# Antibody variants against a Sphingomonadales MPN domain-containing protein

The target was an MPN domain-containing protein from Sphingomonadales: MQVMLSSALHAQMLALAEVAHPHECCGLLFGDDGAIRRMQPVANVSDTPDRAFEIDPAALIAAERAMRQGGERLIGHYHSHPNGRAEPSPCDAASAAADGRLWLVIAGRAITGWRAQSAGALLGRFDPVDLVLAD

The starting antibody Fv, numbered sequentially along each chain, was: VH: QVQLVQSGAEVKKPGASVKVSCKAFGYTFTDSNIHWVRQAPGQGLEWVGWIFPDSDYTRYAQKFQGRVTMTRDTSISTAYMELSRLRSDDTAVYYCARPHGDSLIRIDSWGQGTMVTVSS VL: DIQMTQSPSSVSASVGDRVTIACQASQYINRGVNWYQQRPGKAPQLLIYKASTLQSGVPSRFSGSGSGTDFTLTINSLQPEDFATYYCQQILLALFTFGGGTKLEIK

This is the structural model for those sequences.
């Protein structure tokens, strides 16, 4: 399974993670099944932002409403791991719905992609996605 | 020591093009992006664009779309900015700059600047 | 595009004064702000990155604060060499927009 991502978006995600360090950053992803076309940074509203993320619910509600009204498709989200682990954590797995959405994890200079599934290979939740840089 | 050395001052007529060079020393050229920033006399700083020397990916400020081209020659560790269809309000000092080490945001190394004067 | 509104555009102050310069982003940028000092005829010099992290070699009388959309640069106990123009810059890779600048002049 491949998902395409521009060099600009890839670099922007790495920069956003660097800016937020040592806190987790997060944001929304828009596009289609094969490509991430746009990202939207949002505030991490977690009480423990050094080791967890929580996307502002207002941003999620607005994105879902816009999609139902014919706007951009919300296809997933990204967040960073300041501890350098480029995989979803057990906490991520416990919080994830099995909805097939993208989870991008940013750690250091690495970005990894995952789909949330009911019986995923990682932690019973996540299947890896092959992220391909395309311009 | 990281150092960015730019080409010398240019005087051009309206309608011409100018190509400014920025040669990098003291680091692996493809490890860091290069920004271009200009400053008209008595005015503030204005971001022009950037280039990723490793991938040749570029991005330009909307104001310069269609008139600016950023390139590089990795064999001589040199970045270039070419601005075409020059007009008098393009008169400015043009700087190249780069982030520290492998940072993407800590922009702490600047070239000495290249004065470009556009006059009849 | 993200706009950076910098204020004041100029300030007159005396040696020993405390000066505060403000910068406001048109949208949320976390701590994605750099601050620069520029002396006449010279390239800008980085003072602060990530809103509050002091660049190596910069005196501790400089400090930065803020997150989200509102940012400040503070200079404690102004020195003669601090009379210069100061710029904020948002540092998201899509756009690297500068504020309009603040000229700090001797009173």
């Amino acid at each position: 399974m491949q998902v395409m991502l521009s060099s600009a978006l890839h670099a922007q995600m790495l920069a956003l993670a660097e800016v937020a360090h040592p806190h987790e950053c997060c944001g929304l992803l828009f596009g289609d099944d094969g490509a991430i076309r746009r990202m939207q940074p949002v505030a991490n509203v977690s009480d423990t932002p050094d080791r967890a993320f929580e996307i502002d619910p207002a941003a999620l509600i607005a994105a879902e409403r816009a999609m139902r009204q014919g706007g951009e498709r919300l296809i997933g989200h990204y967040h960073s791991h300041p501890n350098g682990r480029a995989e979803p954590s057990p906490c991520d797995a416990a919080s994830a719905a099995a909805d097939g959405r993208l989870w991008l994890v940013i750690a250091g200079r690495a970005i990894t992609g995952w789909r949330a599934q009911s019986a995923g290979a990682l932690l019973g939740r996540f299947d890896p996605v092959d992220l391909v840089l395309a311009d | 020591q990281v150092q960015l050395v730019q080409s010398g001052a240019e005087v051009k007529k309206p309608g011409a093009s100018v190509k400014v060079s920025c040669k990098a020393f003291g680091y692996t050229f493809t490890d860091s992006n290069i920004h271009w920033v200009r400053q008209a006399p008595g005015q503030g700083l204005e971001w022009v664009g950037w280039i990723f020397p490793d991938s040749d990916y570029t991005r330009y400020a909307q104001k310069f779309q269609g008139r600016v081209t950023m390139t590089r020659d990795t064999s001589i560790s040199t970045a270039y900015m070419e601005l075409s269809r020059l007009r008098s309000d393009d008169t400015a000092v043009y700087y190249c700059a780069r982030p520290h080490g492998d940072s993407l945001i800590r922009i702490d190394s600047w070239g000495q600047g290249t004065m470009v004067t556009v006059s009849s | 595009d993200i706009q950076m509104t910098q204020s004041p555009s100029s300030v007159s102050a005396s040696v020993g004064d405390r000066v505060t310069i403000a910068c406001q982003a048109s949208q949320y940028i976390n701590r994605g702000v750099n601050w620069y000092q520029q002396r006449p005829g010279k390239a800008p010099q980085l003072l602060i990155y990530k809103a509050s992290t002091l660049q190596s070699g910069v005196p501790s009388r400089f400090s930065g604060s803020g997150s989200g959309t509102d940012f400040t640069l503070t200079i404690n106990s102004l020195q003669p060499e601090d009379f210069a123009t100061y710029y904020c810059q948002q540092i998201l890779l899509a756009l690297f927009t500068f504020g309009g600048g603040t000229k700090l002049e001797i009173k």

All structures and outcomes here were computed, with no binding measurements behind them.

## The heavy-chain CDR3 and the target helix

The first step, heavy-chain Leu104 to Trp, was predicted to diminish binding. The leucine had rested against Leu14 and Ala15 on a target helix, with its backbone hydrogen-bonded to target Glu18. The tryptophan variant could not be placed reliably on the target, so a poor fit for the large indole was only an inference. Leucine stayed.

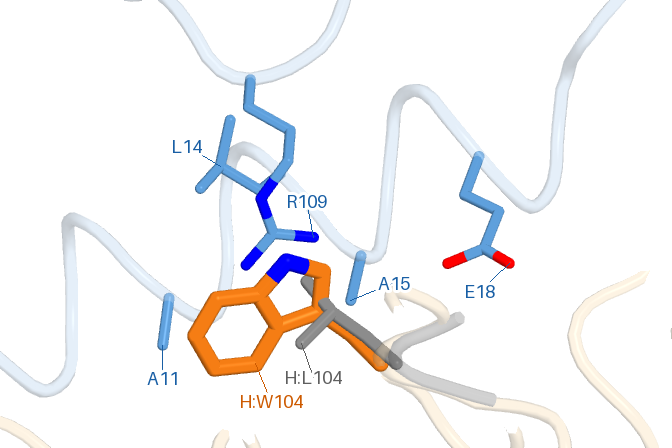
Heavy-chain Leu104 (gray) to Trp (orange), with target Ala11, Leu14, Ala15, Glu18 and Arg109 in blue. Here and below, any dashes link polar atoms that lie close in one sampled model; only those that persist from model to model count as bonds in the text.

Next door, heavy-chain Ile105 to Tyr came out far behind the starting baseline in the prediction. Isoleucine had lain against target Glu18 and Val19, whereas tyrosine left the binding mode uncertain. The loop probably ran too close to the helix to accommodate a long aromatic side chain, and the change was dropped.

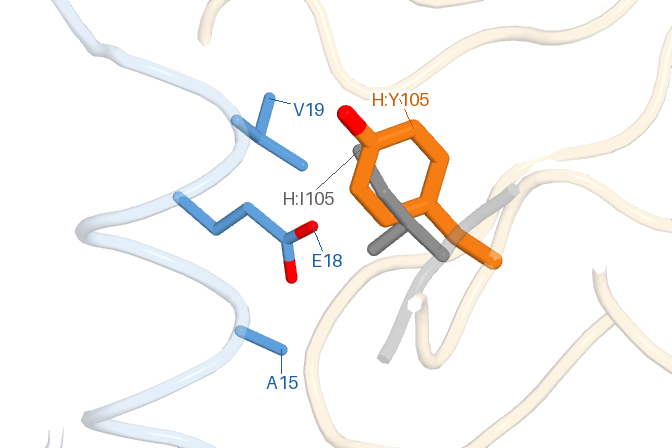
Heavy-chain Ile105 to Tyr, beside target Ala15, Glu18 and Val19.

## The light-chain CDR3 and the heavy-chain loops

Light-chain Ala94 to Asp, in CDR3, was predicted to boost binding and entered the baseline. Both residues only grazed target Gln12, so the contacts did not explain the gain. A carboxylate may simply have suited this polar neighborhood better than a methyl group.

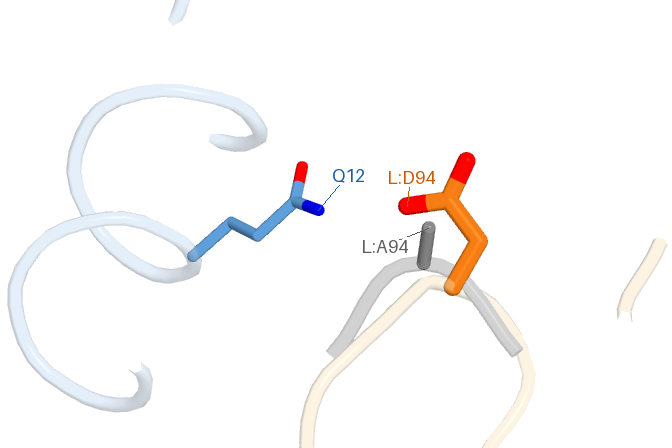
Light-chain Ala94 to Asp, near target Gln12.

In CDR2, heavy-chain Tyr57 to Ser was computed to be favorable and was carried forward. The tyrosine had leaned on target Ser7 and Ala8 and hydrogen-bonded to the Ala8 backbone, while serine made no persistent contact at this stage. Perhaps accommodating the ring had cost more than its contacts returned.

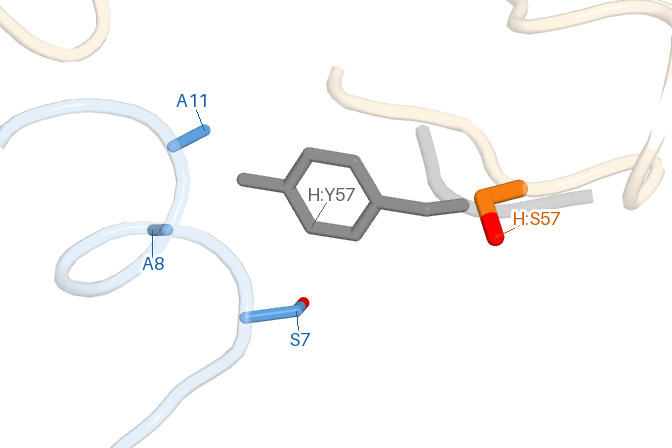
Heavy-chain Tyr57 to Ser, with target Ser7, Ala8 and Ala11.

Tried on this updated baseline, heavy-chain Leu104 to Trp was predicted to be severely damaging and was discarded. Leucine had still met target Leu14 and Ala15 and kept its backbone bond to Glu18, and tryptophan again gave no trustworthy arrangement. The changes elsewhere had apparently made no room for it.

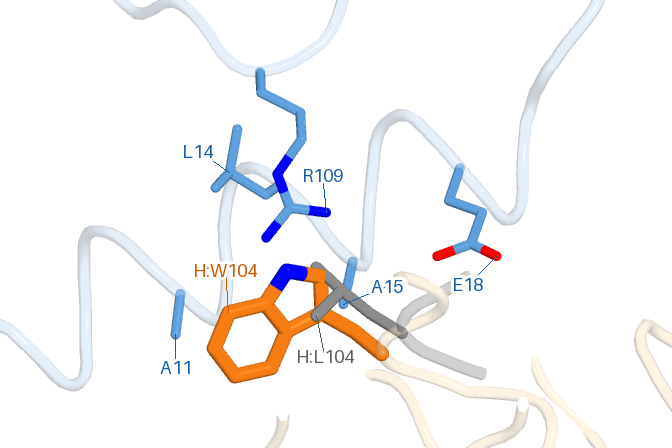
Heavy-chain Leu104 to Trp, among target Ala11, Leu14, Ala15, Glu18 and Arg109.

Heavy-chain Asp56 to Gly was predicted to be tolerated, leaving things about level, and was not adopted. Neither residue at this CDR2 position engaged the target consistently, so removing the charge took away no direct interaction.

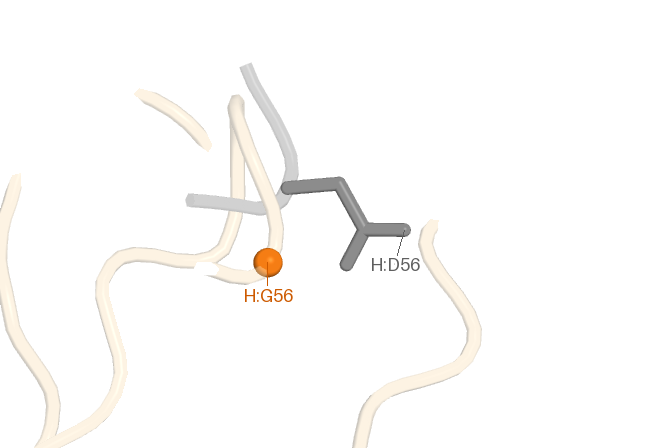
Heavy-chain Asp56 to Gly, with no target residue near enough to draw.

Light-chain Ile91 to Ser came out roughly even in the prediction, and the baseline kept isoleucine. Shortening this CDR3 side chain gave up its contact with target Val19. Meanwhile light-chain Lys50 gained hydrogen bonds to the backbone of target Glu18 and His21, and light-chain Leu92 reached target Ala15, which may have offset the loss.

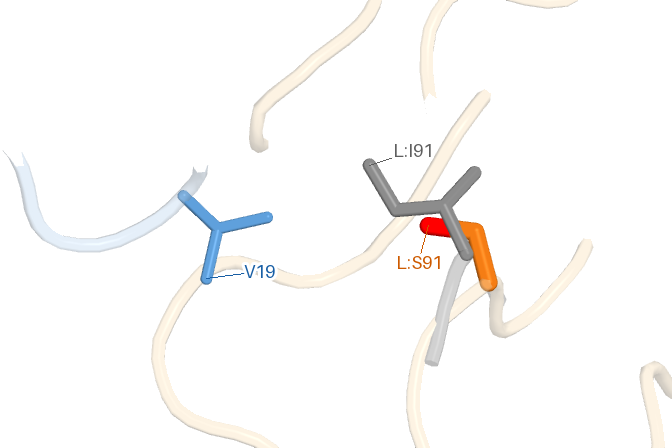
Light-chain Ile91 to Ser, next to target Val19.

Further along that loop, light-chain Leu95 to Pro was predicted to boost binding greatly and joined the baseline. Neither residue held a steady contact with the target, but the surroundings shifted. Heavy-chain Trp50 settled against target Ala8 and Gln12, and heavy-chain Ser57 against target Asp135. Light-chain Arg31 lost its hydrogen bond to the target Ala20 backbone, and light-chain Ile91 eased away from target Val19. Proline restricts the backbone, so it plausibly fixed the loop in a shape that seated the neighboring heavy chain better.

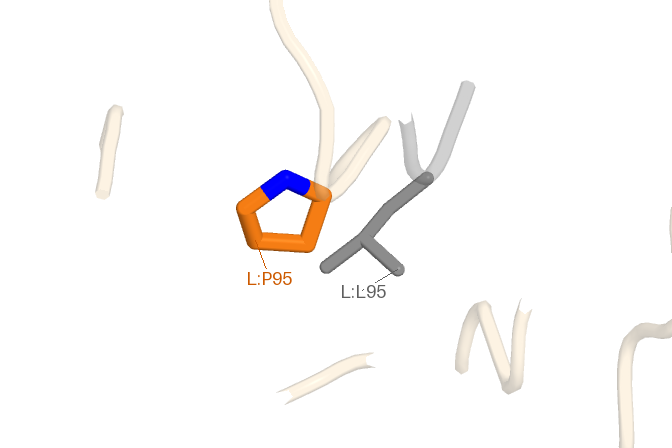
Light-chain Leu95 to Pro, with no target residue within drawing distance.

With that proline present, heavy-chain Asp56 to Gly was computed to be unfavorable and was set aside. Position 56 still had no lasting target contact with either residue, but light-chain Phe96 came away from target Gln12. Glycine's flexibility may have mattered more in the reseated interface, although the contacts showed no direct link.

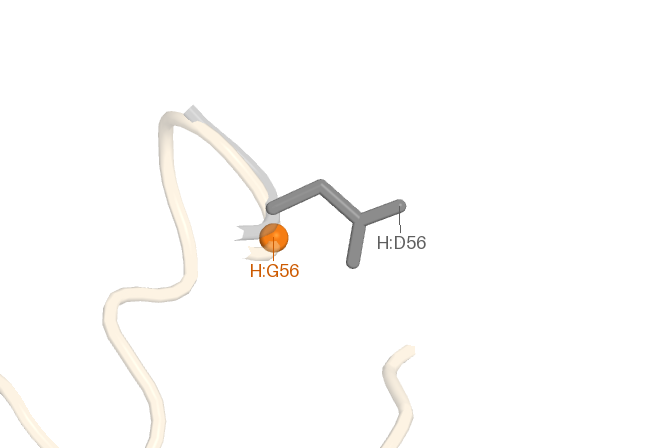
Heavy-chain Asp56 to Gly, too far from the target for any of its residues to appear.

Repeating light-chain Ile91 to Ser was now predicted to diminish binding, so isoleucine remained. Either side chain merely brushed target Val19. The losses lay elsewhere: heavy-chain Ser57 no longer packed against target Asp135, and light-chain Leu93 and Phe96 left target Met39 and Gln12, respectively. Isoleucine may have been bracing the proline-containing loop, which would explain why a previously neutral change had become costly.

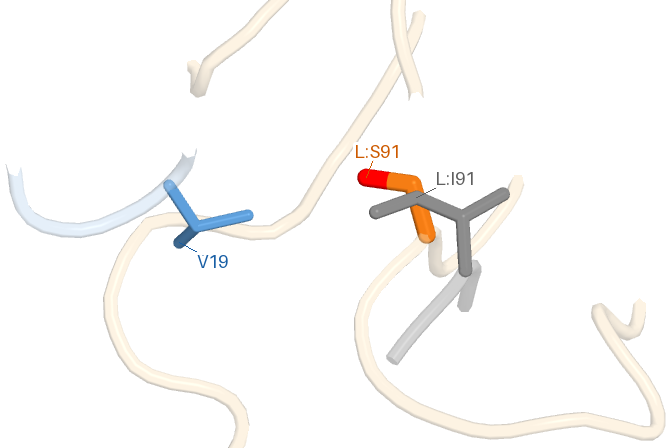
Light-chain Ile91 to Ser, shown with target Val19.

## The heavy chain around target Arg109 and Ala8

Heavy-chain Asp102 to Trp, in CDR3, came out far behind in the prediction and was not kept. The aspartate's backbone had hydrogen-bonded to target Arg109, and tryptophan lay against that residue instead. Heavy-chain Trp50 also lost target Ala8, heavy-chain Phe52 lost target Ser7, and light-chain Leu93 lost target Met39. An indole can pair well with arginine, but here its bulk seemed to disturb the wider fit, and it removed a complementary negative charge.

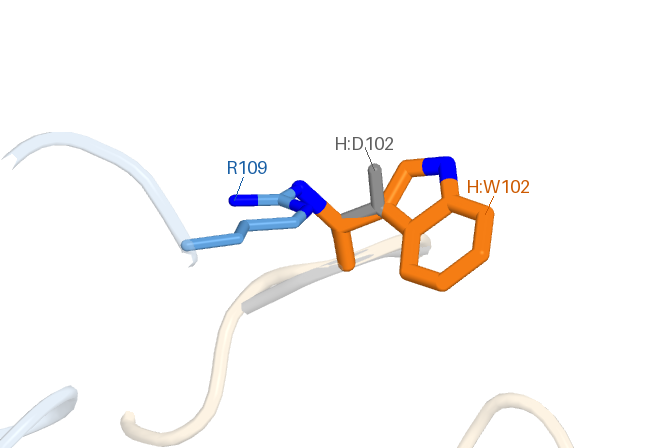
Heavy-chain Asp102 to Trp, beside target Arg109.

The next step, heavy-chain Trp50 to Ser in CDR2, was predicted to be damaging. Tryptophan had spanned target Ala8 and Gln12, where serine made no stable contact. Heavy-chain Phe52 also parted from target Ser7, and heavy-chain Ser57 lost its packing and hydrogen bond with target Asp135. New contacts from light-chain Arg31 to the target Ala20 backbone and light-chain Leu93 to target Gln12 evidently did not compensate. The broad ring appeared useful here, and it stayed.

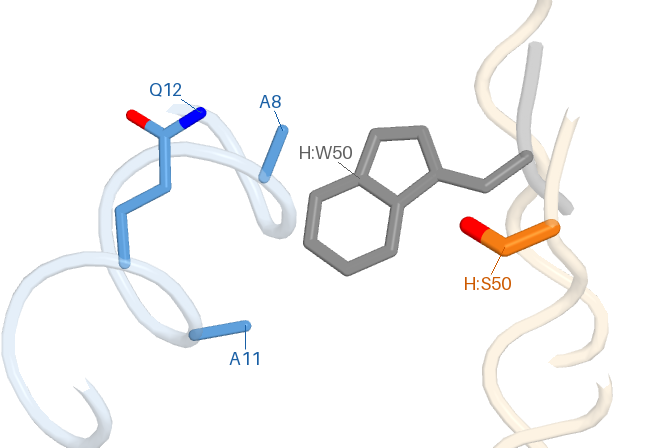
Heavy-chain Trp50 to Ser, with target Ala8, Ala11 and Gln12.

Heavy-chain Phe52 to Tyr was computed to be strongly unfavorable, leaving the baseline unchanged. Phenylalanine had covered target Ser7, Ala8 and Ala11; tyrosine kept the alanines but not the serine. In the same loop, heavy-chain Trp50 lost its packing with target Ala8 and Gln12, as did heavy-chain Ser57 with target Asp135, although light-chain Arg31 and Lys50 gained hydrogen bonds to the target backbone. A buried hydroxyl needs both space and a partner, and this one may have pushed CDR2 out of position.

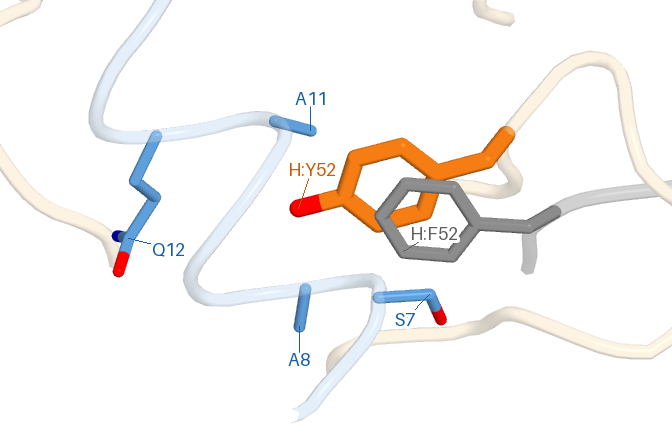
Heavy-chain Phe52 to Tyr, facing target Ser7, Ala8, Ala11 and Gln12.

## The light-chain CDR1 around target Val19

Light-chain Gly32 to Thr was predicted to diminish binding sharply and was dropped. Glycine had just skimmed target Val19, and with threonine the complex could not be modelled with confidence. A branched side chain may have crowded the helix or strained a backbone shape suited to glycine.

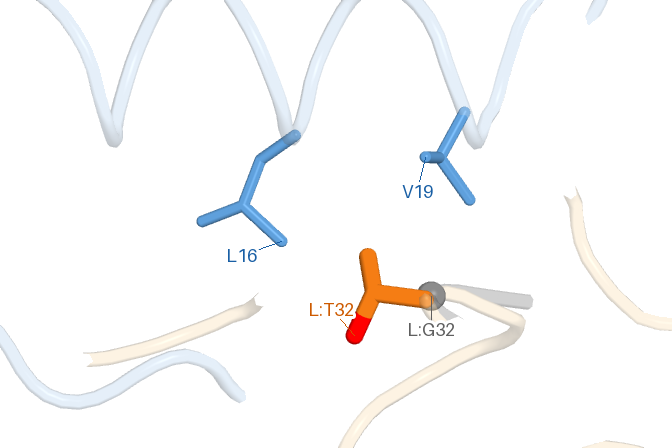
Light-chain Gly32 to Thr, near target Leu16 and Val19.

Changing light-chain Asn30 to Phe was predicted to be highly damaging. Asparagine had nestled against target Val19 and Ala20 at the helix end, whereas the ring went to target Val42 and Ala43 in a nearby loop. It seemed to compete there with light-chain Tyr28, which lost target Pro41 and Val42. Heavy-chain Trp50 also lost target Ala8. Added hydrogen bonds from light-chain Lys50 and Asp94 did not rescue the variant, and asparagine was retained.

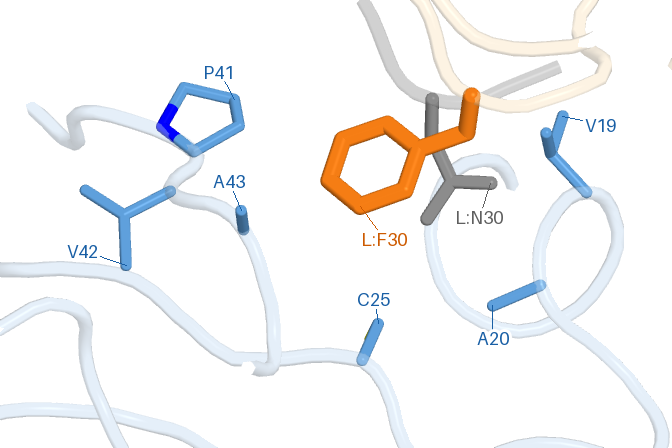
Light-chain Asn30 to Phe, with target Val19, Ala20, Cys25, Pro41, Val42 and Ala43.

Light-chain Asn30 to Val came out far behind the baseline in the prediction and was not adopted. Valine kept target Val19 but not Ala20, while heavy-chain Trp50 lost target Ala8 and light-chain Leu93 lost target Met39. Light-chain Asp94 now bonded to target Gln12 through its side chain instead of its backbone. Since both a large and a small hydrophobic residue fared badly, asparagine's polarity or shape probably mattered more than size alone.

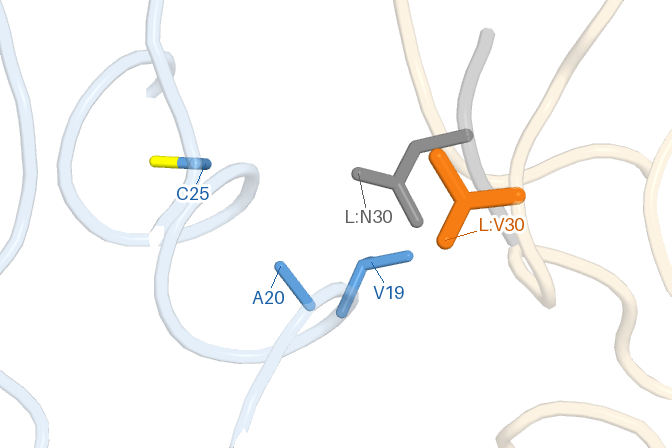
Light-chain Asn30 to Val, beside target Val19, Ala20 and Cys25.

Light-chain Gly32 to Lys was computed to be very unfavorable, and glycine stayed. In place of the glancing contact with target Val19, there was no dependable bound structure to inspect. Lysine and threonine differ in length, branching and charge, so their shared outcome suggested that this position had little tolerance for a side chain.

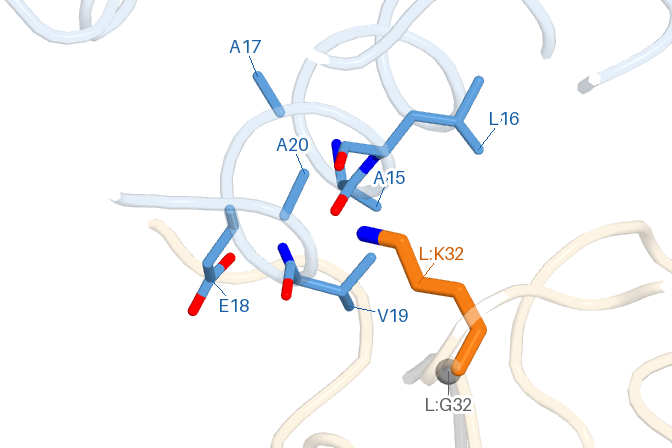
Light-chain Gly32 to Lys, laid onto the earlier design's pose, with target Ala15 through Ala20.

## The whole interface

The best design combined heavy-chain Tyr57 to Ser with light-chain Ala94 to Asp and Leu95 to Pro. It came out far ahead of the start in the prediction, with a confidently modelled interface.

Its sequence was: VH: QVQLVQSGAEVKKPGASVKVSCKAFGYTFTDSNIHWVRQAPGQGLEWVGWIFPDSDSTRYAQKFQGRVTMTRDTSISTAYMELSRLRSDDTAVYYCARPHGDSLIRIDSWGQGTMVTVSS VL: DIQMTQSPSSVSASVGDRVTIACQASQYINRGVNWYQQRPGKAPQLLIYKASTLQSGVPSRFSGSGSGTDFTLTINSLQPEDFATYYCQQILLDPFTFGGGTKLEIK

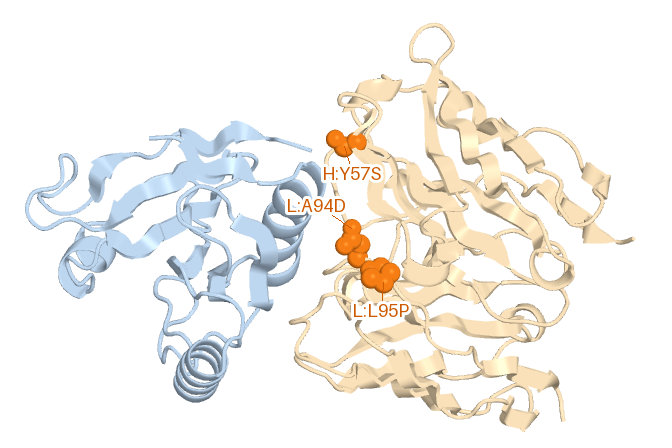
The final complex, with the target in pale blue, the binder in pale orange and side chains that differ from the start as orange spheres.

The predictions favored a close, largely hydrophobic fit along the target helix from Ser7 to Ala20. At one end, this meant aromatic heavy-chain Trp50 and Phe52 around target Ala8. Further along, it meant aliphatic heavy-chain Leu104 and Ile105 around target Ala15, with light-chain Leu92 against target Leu16 and Val19. Light-chain Tyr28 and Leu93 extended the surface to target Met39 and Pro41 through Ala43.

Polar contacts framed that core. Heavy-chain Ser103 and the Leu104 backbone held target Glu18, the heavy-chain Asp102 backbone held target Arg109, and light-chain Arg31 bonded to the backbone of target Val19 and His21. The predictions preferred a small serine at heavy-chain 57, which ended up hydrogen-bonded to target Ser7 and Asp135, and aspartate at light-chain 94, whose backbone bonded to target Gln12. They strongly favored proline at light-chain 95, probably for loop shape, and alongside it the retention of light-chain Ile91 and heavy-chain Asp56.

They argued against large aromatics at heavy-chain 102, 104 and 105, a hydroxyl on heavy-chain Phe52, and trimming heavy-chain Trp50 to serine. Beside target Val19, they favored keeping light-chain Asn30 polar and leaving light-chain Gly32 without a side chain.